Design review of a minibinder against a Micromonosporaceae aminoglycoside phosphotransferase

Target aminoglycoside phosphotransferase: MGDLAWRHFPEAREQIADLVCTELQRAIDADRTPQPVDQFEYAVHAVGPLVRELGLVDLDRDLVRRFGLFCRDLLGYTGPDAYDVSYVLGMYVLDGLDGAPVVRAIRQVDPGLIDLVRARYPGMWVEE

Starting binder: MDELLELLQALREKAVEHGFTKKEIKEAFLRLTSEDPEAEGMDPLERAEKIAEIILEARAEAEEA

Predicted structure:
Amino acid sequence: MGDLAWRHFPEAREQIADLVCTELQRAIDADRTPQPVDQFEYAVHAVGPLVRELGLVDLDRDLVRRFGLFCRDLLGYTGPDAYDVSYVLGMYVLDGLDGAPVVRAIRQVDPGLIDLVRARYPGMWVEE
Amino acid sequence: MDELLELLQALREKAVEHGFTKKEIKEAFLRLTSEDPEAEGMDPLERAEKIAEIILEARAEAEEA
């Protein structure tokens, strides 16, 4: 999640850098090798806050488009962590957008993303 | 491959060697990303080398003041 968030969301790079540097400091303090930052940390602290802004102000068509690419890249991932990645995306990013104007913005700019989310997460974004 | 993890692993060695702080590393990381158009093409070891150079340069400049 972190590498994809870094690629698609330059706006989130300060938050991503803070997360990774926090792990680095912890590893130095504990005299150990750095561990992967948890997928949850990226979702909650970098991606989620950015995407929630989609429905708060004017429609940001570019951010919606980049979010759609990010979701497609994550859900196309077939590595050993694929279930964890898809779970974190749904629970900590997509569910937080439910009932907000942001789903209308996504429907306007990237209606295929709505279809994808509904297919992969039954019951999500219903009647928005 | 987790490129951010590889970057952290390379940075740990340099941070221990030079006593870099979290603040110094974060600022240099973001500065490299924003100021060097070649940064997207750097592998993690190369990024770690550049981050270390930025911090050492900044330290040297502060001492000259």

Nothing here is measured in a lab: every structure and every outcome is a computed prediction.

1. Computed for binder Leu8 to Trp with Val16 to Met: much weaker binding to the target. In the first helix, Leu8 sits among target Val20, Glu23, Leu24 and Pro34, while Val16 meets target Ile28. The variant cannot be placed reliably. Tryptophan may be too bulky for that space, but the swaps are not tested apart. The starting design remains the running best.

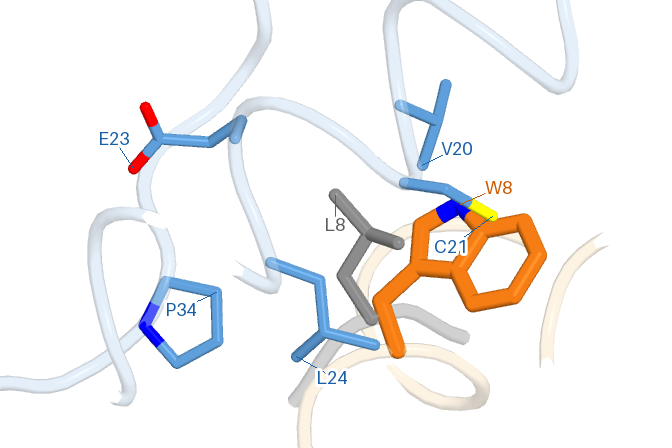
Binder Leu8 to Trp, with the old side chain in gray, the new one in orange, and target Val20, Cys21, Glu23, Leu24 and Pro34 in blue. Only one of the repeated predictions is pictured each time, with dashes for its possible hydrogen bonds; only those that persist from model to model count as bonds in the text.

2. Probably, Phe29 to Tyr leaves the binder holding the target less tightly. Either ring reaches from the second helix to target Trp6 and Ala17, although binder Leu5 now loses target Pro34. The added hydroxyl may be costly to bury on this largely nonpolar patch. Phe29 stays.

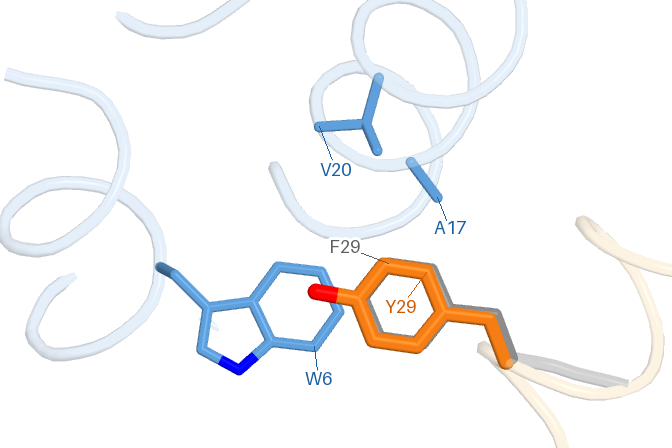
Binder Phe29 to Tyr beside target Trp6, Ala17 and Val20.

3. With Phe29 to Trp in place, the binder is predicted to outbind the running best. The indole keeps target Trp6 and Ala17 and extends to Val20 and Cys21. Unlike tyrosine's hydroxyl, it adds a broad nonpolar face. That plausibly outweighs binder Leu4 losing target Val20 and binder Leu5 losing target Pro34 and Gln35. Trp29 is carried forward.

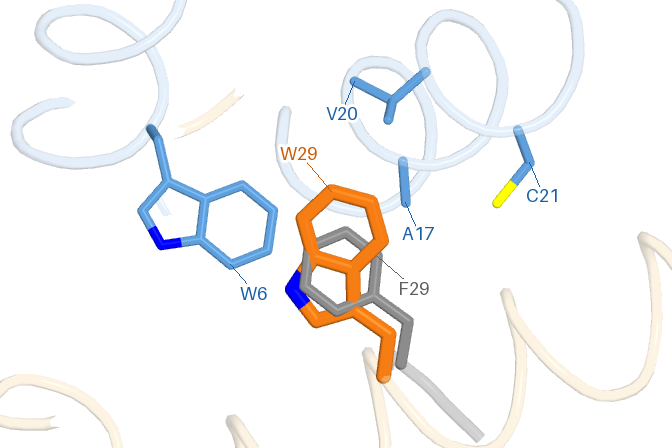
Binder Phe29 to Trp with target Trp6, Ala17, Val20 and Cys21.

4. In the prediction, the Glu49 to Arg variant binds the target about as strongly as the running best. This position in the binder's third helix makes no lasting target contact with either side chain, which likely explains why reversing its charge matters so little. Glu49 stays.

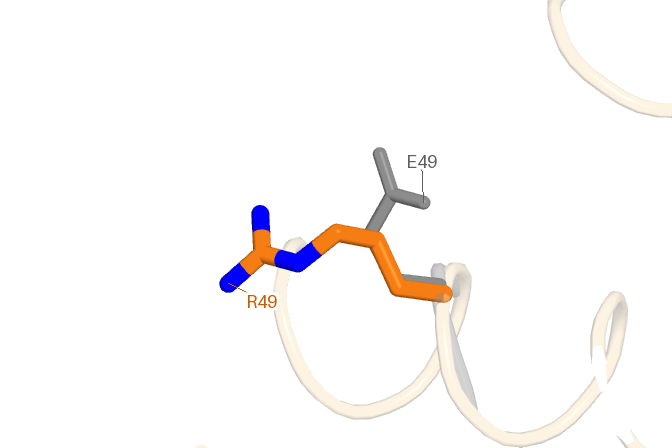
Binder Glu49 to Arg, with no target residue near enough to draw.

5. Binder Glu38 to Asp, modelled on the target: a probable wash. The swap shortens a loop side chain while preserving its negative charge, and neither version engages the target steadily. It is not kept.

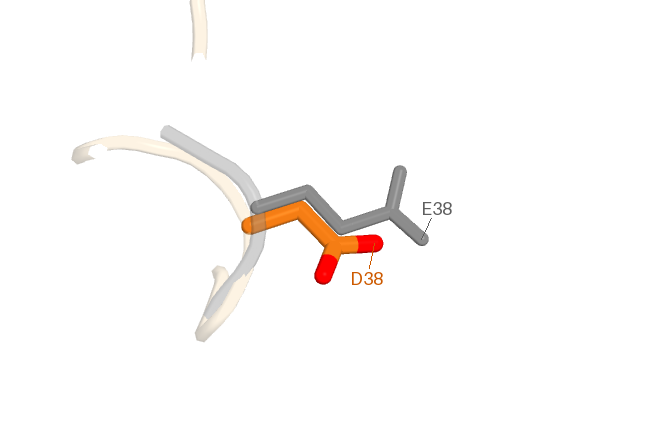
Binder Glu38 to Asp, with no target residue within drawing range.

6. The Asp2 to Asn variant's predicted binding parallels that of the running best. Near the binder's N terminus, Asp2 only grazes target Asp3, whereas Asn2 forms a backbone hydrogen bond with it. Removing a like charge sounds helpful, but a flexible chain end may gain little from it. Asp2 stays.

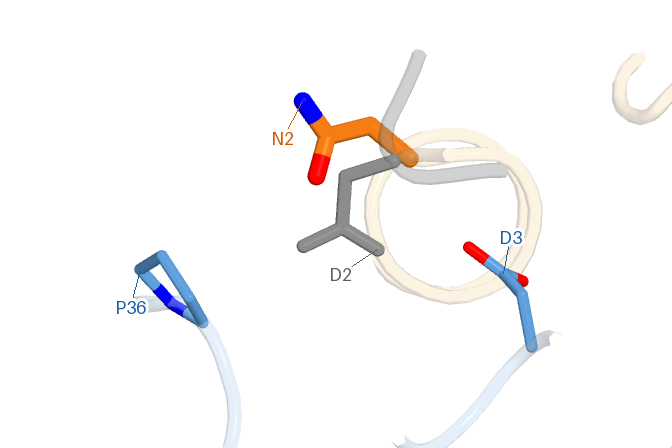
Binder Asp2 to Asn near target Asp3 and Pro36.

7. Computed for binder Val16 to Thr: essentially unaltered binding to the target. Valine only brushes target Ile28 in the running best. The more polar threonine has no steady contact, while binder Arg12 picks up Ile28. Position 16 seems peripheral, and the swap is dropped.

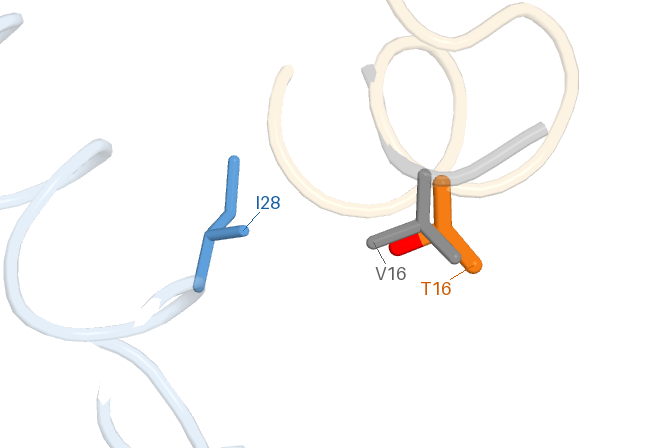
Binder Val16 to Thr near target Ile28.

8. Leu8 to Ala with Val16 to Ile is expected to leave the binder holding the target more tightly. Ala8 retains target Pro34 but gives up Val20, Glu23 and Leu24, and Ile16 loses valine's faint touch on target Ile28. Meanwhile binder Leu4, Leu5 and Leu11 regain target Val20, Gln35 and Leu24, respectively. A small residue at position 8 may let the helix settle better, which would fit the tryptophan result in step 1, though neither swap is isolated. Both are carried forward.

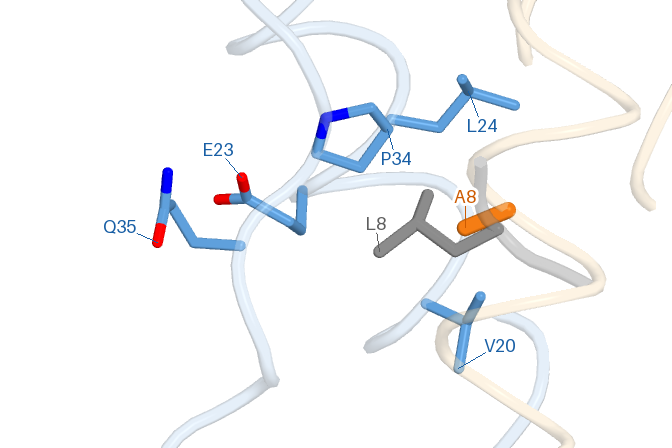
Binder Leu8 to Ala with target Val20, Glu23, Leu24, Pro34 and Gln35.

9. With Leu30 to Ile and Thr33 to Lys in place, the binder is predicted to fall far short of the running best. In its second helix, Ile30 keeps target Arg13 and Glu14 but loses Ala17, and Lys33 keeps target Trp6 but loses Arg13. Binder Leu11 also leaves target Leu24. Lysine may be repelled by Arg13, and isoleucine, branched close to the backbone, may fit poorly; their shares cannot be separated. Neither is kept.

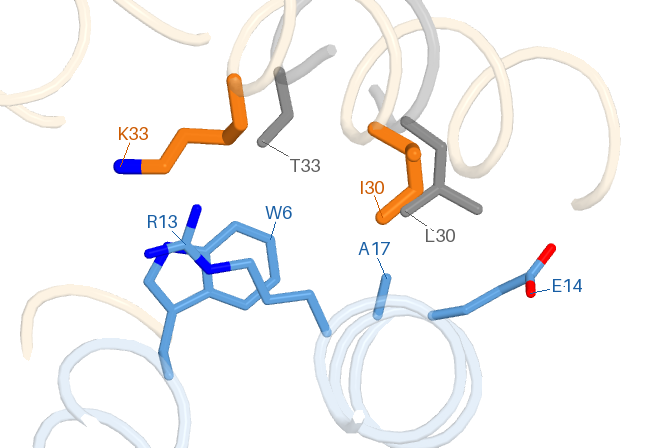
Binder Leu30 to Ile and Thr33 to Lys with target Trp6, Arg13, Glu14 and Ala17.

10. As modelled, the variant with binder Leu4 to Tyr and Leu30 to Ile binds less strongly than the running best. Early in the first helix, Tyr4 still meets target Gly2, Asp3 and Val20, but loses Tyr42 and the backbone hydrogen bond to Asp3. Binder Glu3 loses its own backbone bond to Asp3 and sits near that like charge. Ile30 trades target Ala17 for Trp6, binder Lys26 gains Ala17, and binder Ile25 loses target Leu24. The larger ring may unseat the helix start, but Ile30 also features in step 9 and could contribute. Both swaps are dropped.

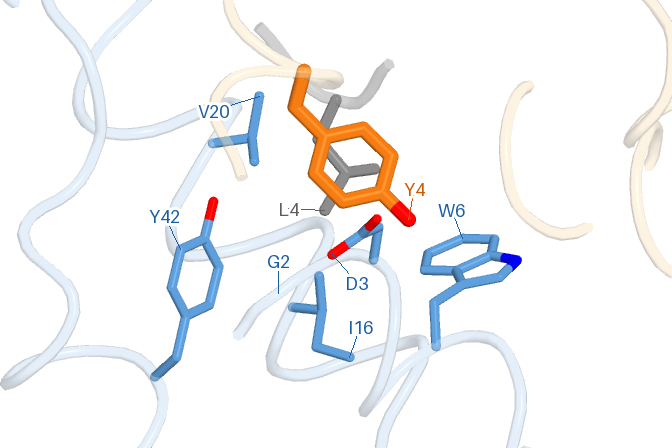
Binder Leu4 to Tyr with target Gly2, Asp3, Trp6, Ile16, Val20 and Tyr42.

11. Binder Thr33 to Val on the target: a predicted wash. Valine has much the same shape and still rests against target Trp6 and Arg13, so the hydroxyl appears dispensable. Binder Leu11 loses target Leu24 at no evident cost. The binder keeps threonine.

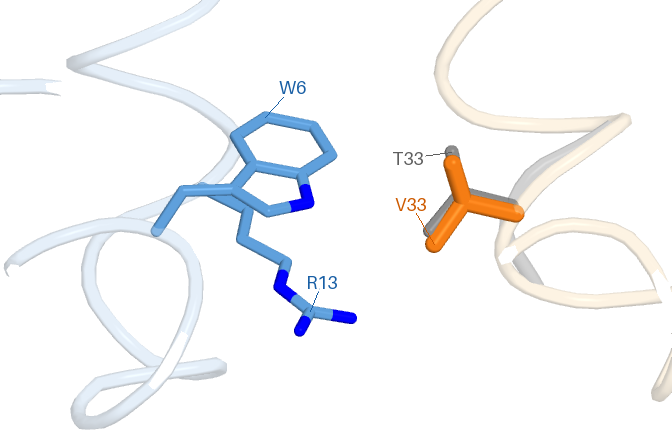
Binder Thr33 to Val beside target Trp6 and Arg13.

12. The Lys26 to Leu variant's computed binding is on a par with the running best. From the binder's second helix, lysine forms a salt bridge with target Asp18. Leucine instead lies against target Ala17 and Cys21, while binder Leu30 loses Ala17. Nonpolar contact may roughly repay the lost charge pair. Lys26 stays.

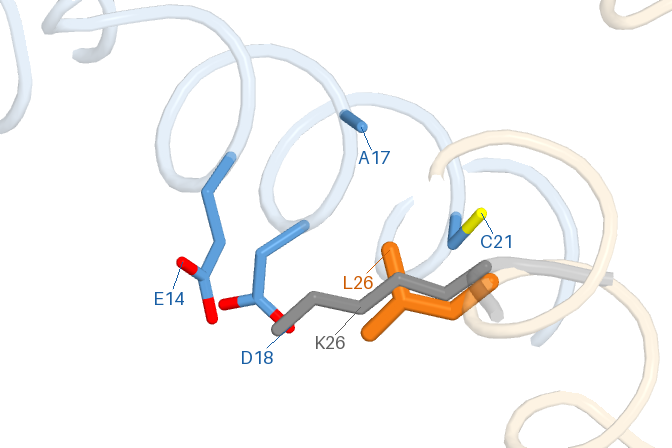
Binder Lys26 to Leu with target Glu14, Ala17, Asp18 and Cys21.

13. Computed for binder Glu40 to Asp: about the same binding to the target. This loop glutamate forms a hydrogen bond with target Trp6 and a salt bridge with target Arg13. The shorter aspartate keeps only the salt bridge, suggesting that the hydrogen bond adds little. Glu40 stays.

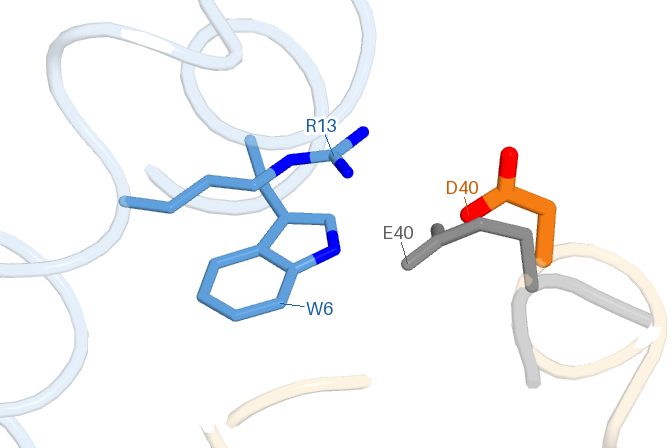
Binder Glu40 to Asp near target Trp6 and Arg13.

14. Lys23 to Glu with Trp29 to Lys is predicted to leave the binder holding the target far less tightly. Position 23 has no steady target contact either way. Lys29 merely skims target Ala17 and Val20, where tryptophan covers both along with Trp6 and Cys21. Replacing a broad ring with a charge on this nonpolar patch is the likelier cause, although the swaps come together. Neither is kept.

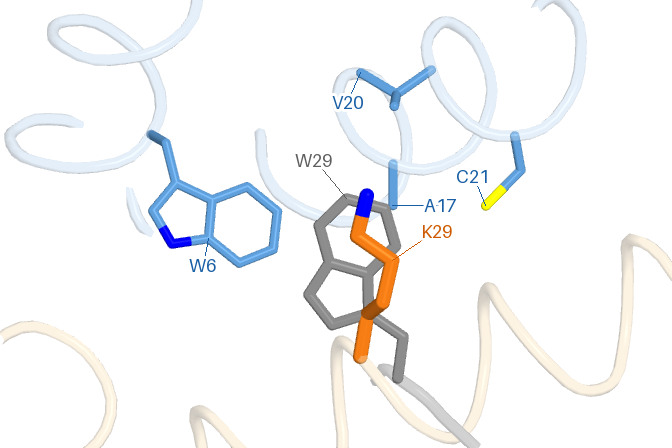
Binder Trp29 to Lys with target Trp6, Ala17, Val20 and Cys21.

15. With Met1 to Ser in place, the modelled binder appears to outbind the running best. Both versions of its first residue make only glancing contact with target Asp3, so the contacts do not explain the gain. Ser1 is carried forward.

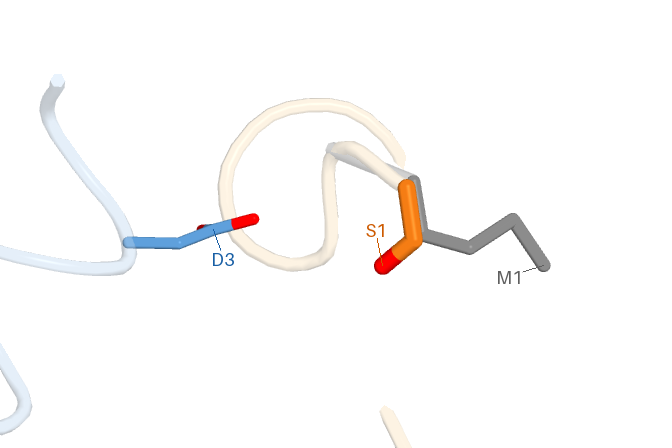
Binder Met1 to Ser near target Asp3.

16. It seems from the prediction that the Ala15 to Glu variant binds about as strongly as the running best. The longer side chain in the binder's first helix makes fuller contact with target Ile28. Binder Arg12, Lys22 and Lys26 gain target Ile28, Gln25 and Cys21, respectively. However, binder Leu11 loses target Leu24, Arg12 stops resting against target Arg32, and Lys22 loses its hydrogen bond to target Thr22. These shifts may cancel. Ala15 stays.

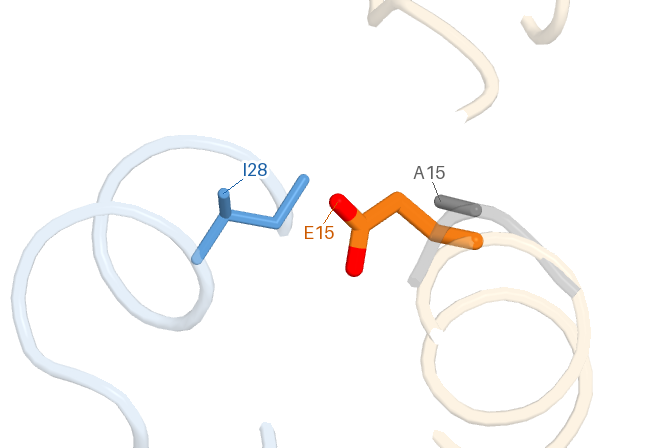
Binder Ala15 to Glu beside target Ile28.

17. Binder Arg12 to Glu, computed on the target: a probable wash. This first-helix arginine forms a salt bridge with target Asp31 and lies against target Arg32, hydrogen bonding to its backbone. Glutamate gives these up but keeps target Leu24 and Pro34, and binder Leu30 gains target Arg13. The polar links may be worth little because water competes for them. Arg12 stays.

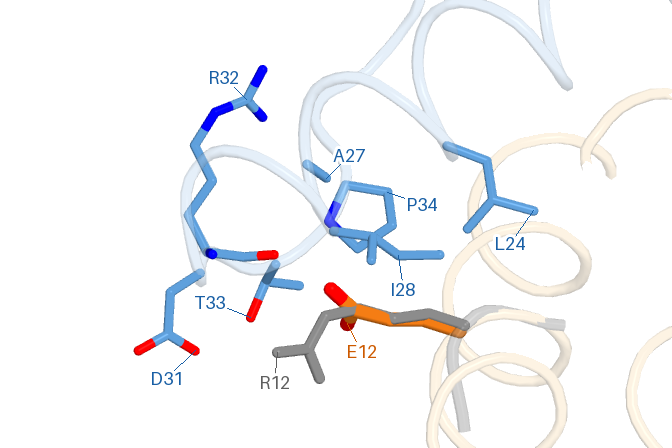
Binder Arg12 to Glu with target residues including Leu24, Asp31, Arg32 and Pro34.

18. The Lys22 to Ile variant's expected binding matches that of the running best. Early in the binder's second helix, isoleucine keeps target Cys21 and exchanges Thr22, hydrogen bond included, for Leu24 and Gln25. Binder Leu11 and Arg12 lose target Leu24, while binder Leu4 gains target Ile16 and binder Lys26 gains Cys21. Contact seems to be redistributed without net benefit. Lys22 stays.

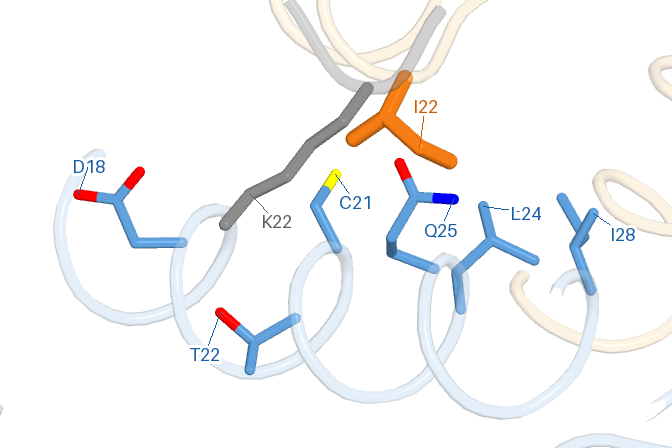
Binder Lys22 to Ile with target residues including Cys21, Thr22, Leu24 and Gln25.

The overall best is the design from step 15, carrying Met1 to Ser, Leu8 to Ala, Val16 to Ile and Phe29 to Trp. It is predicted to bind far better than the start, with a confidently modelled interface.

Final binder: SDELLELAQALREKAIEHGFTKKEIKEAWLRLTSEDPEAEGMDPLERAEKIAEIILEARAEAEEA

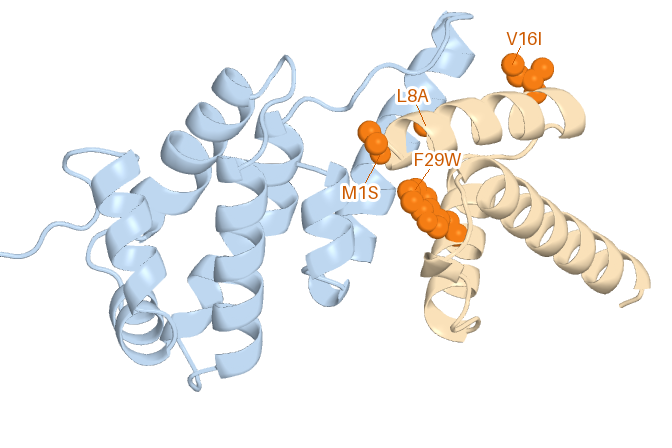
The final complex, with the target in pale blue, the binder in pale orange, and side chains that differ from the start as orange spheres.

The predictions favor a binder that lays two helices against the target's nonpolar surface. The clearest preference is for tryptophan at binder position 29, spanning target Trp6, Ala17, Val20 and Cys21. Phenylalanine does less well there, and tyrosine worse still. In the first helix, the favored design has leucines at 4, 5 and 11 around a small Ala8, whose benefit is seen only together with Ile16. Binder Leu4 reaches target Val20 and Tyr42 and, like Glu3, makes a backbone hydrogen bond with target Asp3. In the second helix, Leu30 is the safer choice, and position 33 accepts a compact threonine or valine beside target Trp6 and Arg13. Binder Ser1 is favored for reasons that remain unclear.

The polar contacts look more negotiable: binder positions 12, 22 and 26 each tolerate losing theirs, one at a time, and position 40 takes either acid. The predictions argue against bulky aromatics at binder positions 4 and 8, lysine at 29 or 33, and isoleucine at 30, although each of these warnings rests on paired swaps.